Engineer: The target is pyrroloquinoline quinone biosynthesis protein PqqD from Alphaproteobacteria: MIGATSQPRLARGVRLQADRVRGGFNLLAPEHVLRVNASSVAILDLCDGQRSLDQIVDQLATNYAIDRDRIERDARALLDDLVARRMVEA

The starting nanobody is: QVQLVESGGGVVQPGRSLRLSCAASGFTLRTSFMGWYRQAPGKQRELVAYISGRNGTARYADSVKGRFTISRDNSKNTMYLQMNSLKPEDTAVYYCARFDLWGDEPAYWGQGTQVTVSS

Analyst: All structures and binding changes here are computed predictions, not laboratory measurements.

Engineer: Numbering each chain sequentially, what does F33I+Y50N+S52M do to the binder?

Analyst: It is predicted to impair binding, so the parent sequence stays. In CDR1, F33 rests against target F25, A38, V41 and Y64, whereas isoleucine reaches only A38 and Y64. In CDR2, N50 loses the tyrosine's hydrogen bond to target D45 and nearly all its packing, while M52 trades a hydrogen bond with target Y64 for contact with V41. Removing two aromatic rings probably leaves this hydrophobic patch poorly covered.

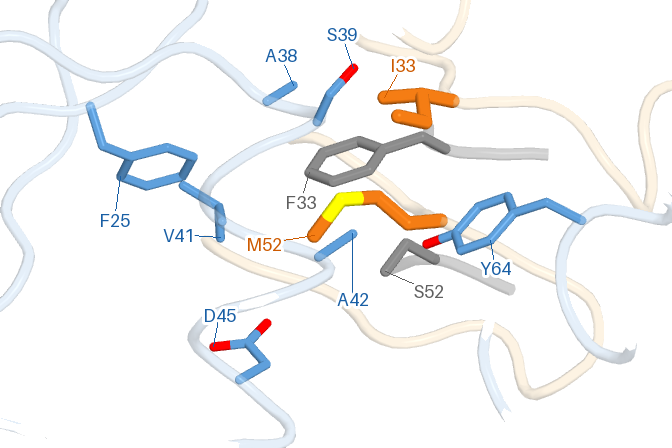
F33I and S52M near target F25, V41 and Y64, with old side chains gray, new ones orange and target residues blue. These views use one predicted model apiece and draw its polar contacts as dashes; the description keeps to bonds found in a majority of the models.

Engineer: What about N55D+D104E+E105L?

Analyst: That is a predicted gain, and it becomes the parent sequence. N55 simply leans on target N63, while D55 hydrogen-bonds to both N63 and Q59. In CDR3, the longer E104 forms a salt bridge with target R35 and packs against N37, and L105 settles onto target G23. Any of the three could contribute.

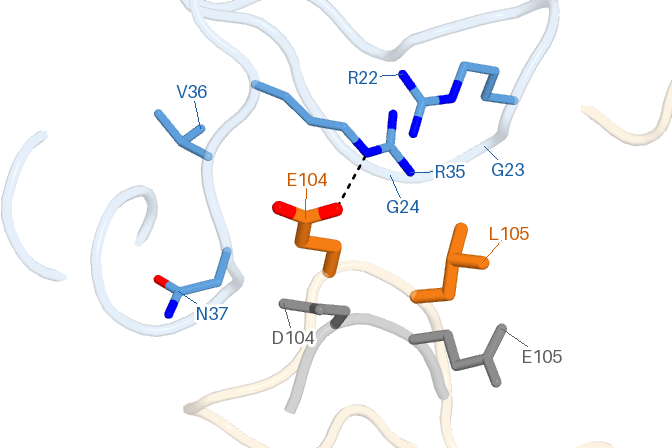
D104E and E105L beside target G23, R35 and N37.

Engineer: How does F33I+E104P fare?

Analyst: It is a far poorer predicted binder, with no reliable placement on the target. Proline cannot keep the salt bridge to target R35, and isoleucine probably covers less of the hydrophobic patch again.

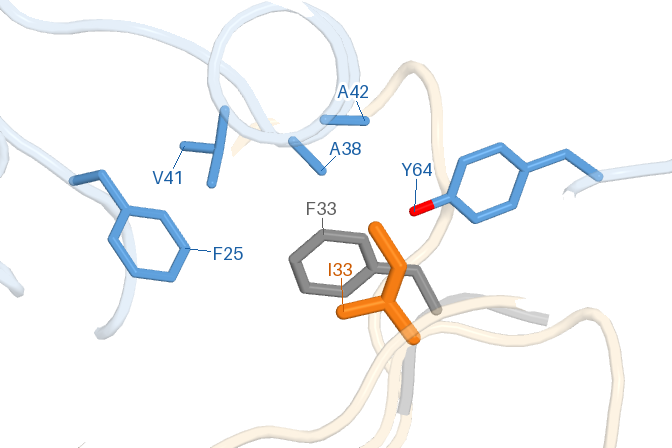
F33I among target F25, A38, V41 and Y64.

Engineer: And G53H+G103Q?

Analyst: A large predicted loss, leaving the pose uncertain. Both glycines make backbone hydrogen bonds, G53 to target Y64 and G103 to target A38. Added side chains may crowd these close approaches or reshape the loops.

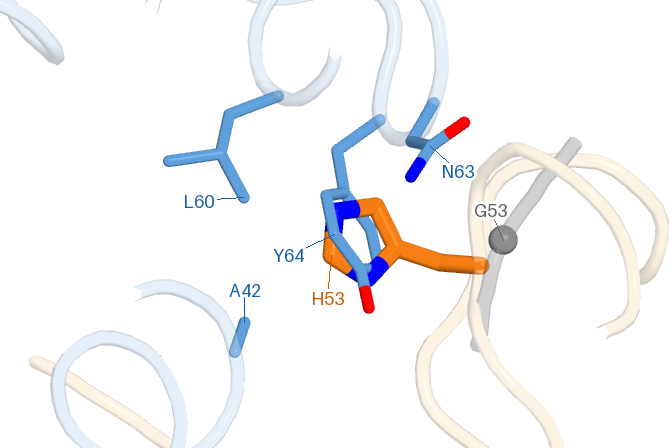
G53H laid onto the earlier design's pose, near target A42, L60, N63 and Y64.

Engineer: What happens with S52A+F99W?

Analyst: This mutant is predicted to improve binding and is carried forward. S52 only grazes target Y64 in the parent sequence, while A52 packs against it. W99 keeps the phenylalanine's partners, target F25 and A38. A small nonpolar group and a broader ring plausibly suit these hydrophobic surfaces, though their effects cannot be separated.

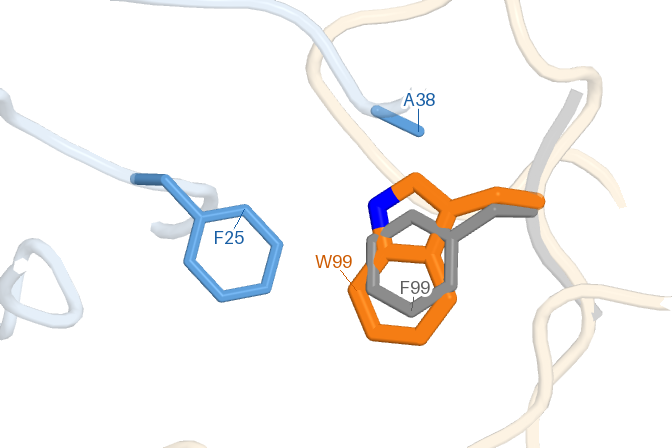
F99W next to target F25 and A38.

Engineer: What does D55Y+W102V do?

Analyst: It is predicted to destabilize the complex severely, and no dependable pose emerges. D55 hydrogen-bonds to target N63, while W102 lies against target R70 and hydrogen-bonds to D74. Valine lacks the indole's reach and hydrogen-bond donor, and tyrosine may fit poorly in the short aspartate's place.

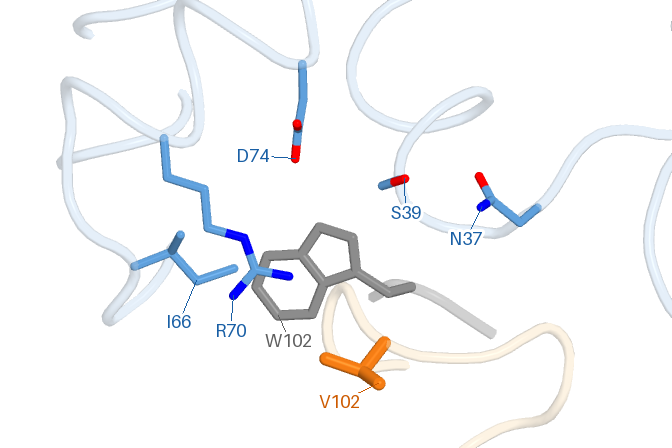
W102V near target N37, R70 and D74.

Engineer: How about S32F+A52S?

Analyst: The predicted loss is large, and the new contacts cannot be trusted. S32 only brushes target Y64, which A52 packs against. Earlier designs accommodate serine at 52, so suspicion falls more on the bulky F32, which might distort CDR1.

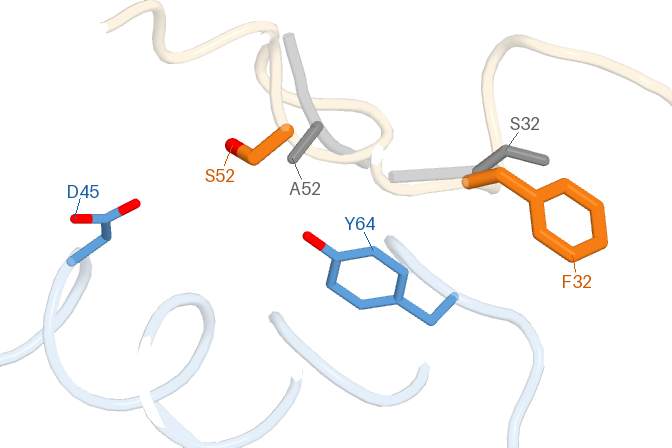
A52S and S32F with target D45 and Y64.

Engineer: And F33I+T57I?

Analyst: This is a much poorer predicted binder. I57 still meets target D45, but I33 again gives up target F25 and V41. Binder D55 also loses its backbone hydrogen bond to target N63, and binder L101 its packing against target A38. A salt bridge gained between binder D62 and target R15 apparently cannot compensate.

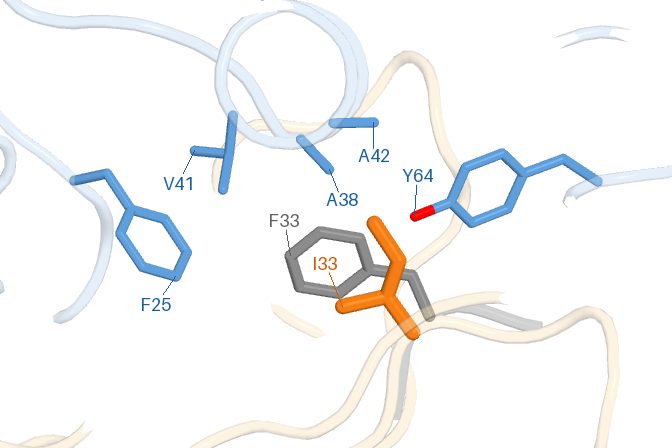
F33I facing target F25, A38, V41 and Y64.

Engineer: What comes of F33P+A52S?

Analyst: It is predicted to impair binding greatly. P33 retains only target Y64, and S52 merely skims N63 and Y64. Despite some new contacts elsewhere, binder Y50 loses its hydrogen bond to target D45, binder T57 leaves that same residue, and binder W99 leaves target F25. The F33 ring may therefore help seat its neighbours.

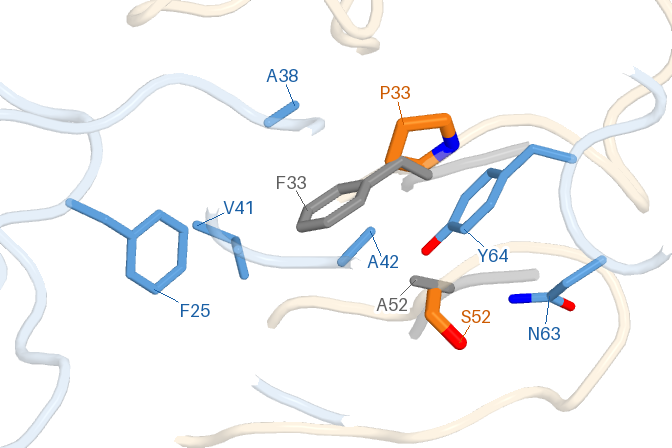
F33P and A52S near target F25, V41, N63 and Y64.

Engineer: What about A52F+D55A?

Analyst: A large predicted loss. Position 52 shifts from target Y64 to V41 and D45, and binder Y50 loses its hydrogen bond to that aspartate, perhaps crowded by the new ring. A55 gives up the bonds to target N63 and finds no lasting partner.

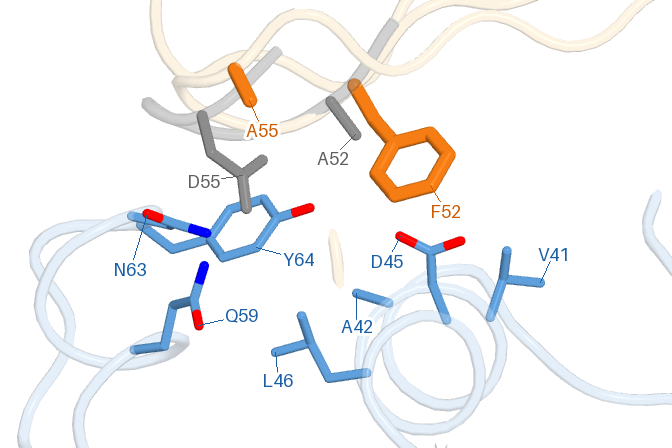
A52F and D55A beside target V41, D45, N63 and Y64.

Engineer: How does R30L+G53W turn out?

Analyst: It is predicted to destabilize the complex strongly. L30 loses the arginine's faint contact with target N63. W53 packs against target A42, L46, L60, N63 and Y64, far more than glycine does, yet binder T31 and A52 stop packing against target Y64. The added bulk seems to come at the expense of the existing fit.

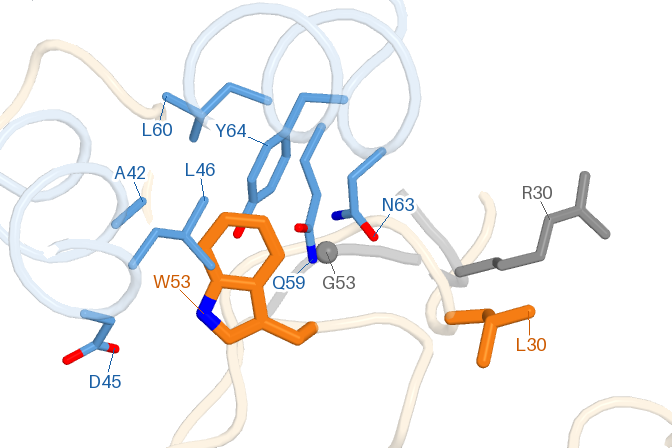
G53W and R30L with target A42, L46, L60, N63 and Y64.

Engineer: And R30I+T31I?

Analyst: This is a better predicted binder and becomes the parent sequence. I30, like the arginine, hardly meets target N63. T31 touches target N63, Y64 and A65, whereas I31 keeps only Y64, and binder A52 stops packing there. Isoleucine may suit the aromatic ring better, but the contacts do not clearly explain the gain.

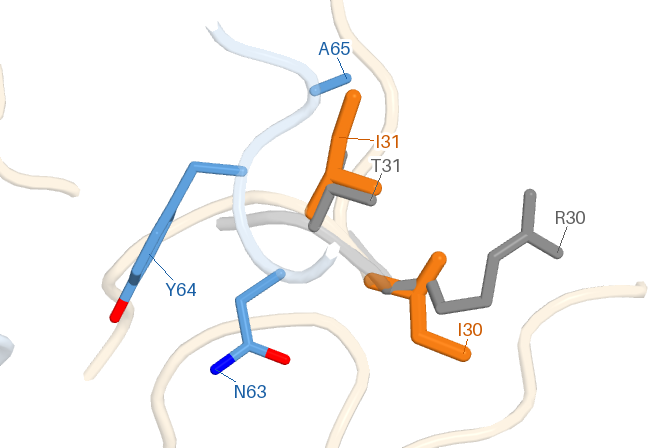
T31I and R30I near target N63, Y64 and A65.

Engineer: What does I31M+D100G+L105R do?

Analyst: It brings a large predicted loss, with no credible pose. The mutations replace I31 against target Y64 and put a charge where L105 rests on target G23. D100 scarcely touches target A38, but glycine there could loosen CDR3.

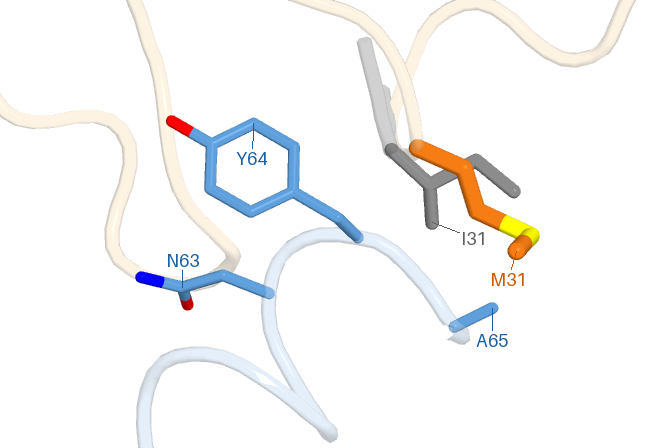
I31M laid onto the earlier design's pose, beside target N63, Y64 and A65.

Engineer: How about A52F+R54K?

Analyst: The mutant is a far poorer predicted binder, and its placement is unresolved. R54 packs against target N63 and bonds to it backbone to backbone, which lysine could in principle preserve. Crowding by F52 near target Y64 seems the likelier cause.

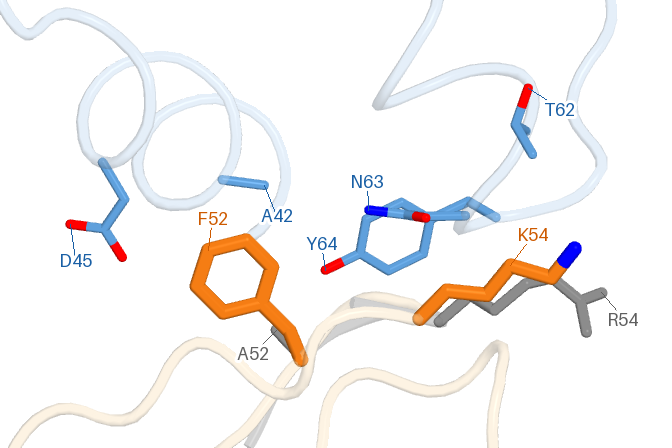
R54K and A52F near target D45, N63 and Y64.

Engineer: What happens with Y50W+G53L+L101M?

Analyst: It is predicted to impair binding sharply, leaving no trustworthy pose. W50 lacks the hydroxyl suited to bonding with target D45, and L53 adds bulk beside target N63 and Y64. Methionine may also disturb the fit of L101, which nestles against target A38, S39 and Y64.

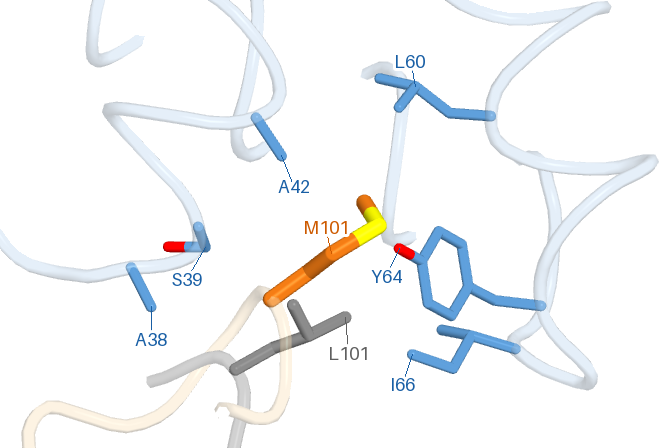
L101M among target A38, S39 and Y64.

Engineer: And S32W+F33V?

Analyst: The predicted loss is large, again without a reliable arrangement. Valine is probably too short to span target F25, A38 and V41 as F33 does, and tryptophan may not fit where the small S32 approaches target Y64.

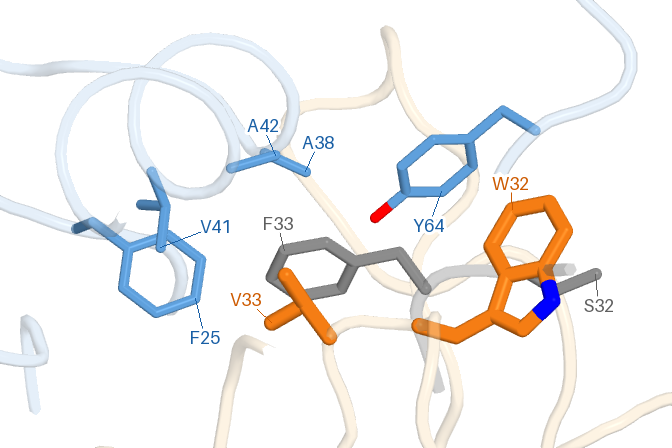
F33V and S32W near target F25, A38, V41 and Y64.

Engineer: Which design comes out best overall?

Analyst: The one carrying R30I+T31I+S52A+N55D+F99W+D104E+E105L, a far better predicted binder than the start, with a confidently modelled interface: QVQLVESGGGVVQPGRSLRLSCAASGFTLIISFMGWYRQAPGKQRELVAYIAGRDGTARYADSVKGRFTISRDNSKNTMYLQMNSLKPEDTAVYYCARWDLWGELPAYWGQGTQVTVSS

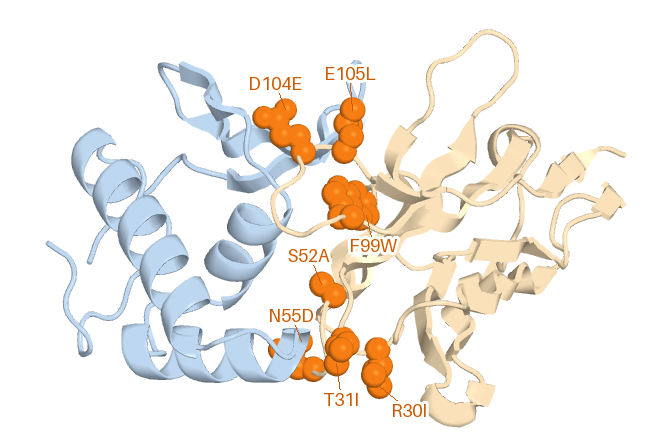
The whole final complex, with the target pale blue, the binder pale orange and side chains that differ from the start as orange spheres.

Engineer: What does this target want from a binder?

Analyst: The predictions favor an aromatic core of binder F33, Y50 and W99 over target F25, A38 and V41, with nonpolar I31 and L101 against target Y64. Binder L47 and L105 extend the packing toward target A18 and G23.

Around that core they favor matched polar pairs: binder Y50 and R59 with target D45, binder D55 with target N63, binder W102 with target D74, and binder E104 with target R35. The backbone of binder residues 101 to 103 hydrogen-bonds along target N37 to S39.

They disfavor replacing the F33 ring with smaller aliphatic residues, adding bulk at binder positions 32, 52 or 53, and removing the polar partners. Because the mutations come in groups, each single-position preference remains an inference.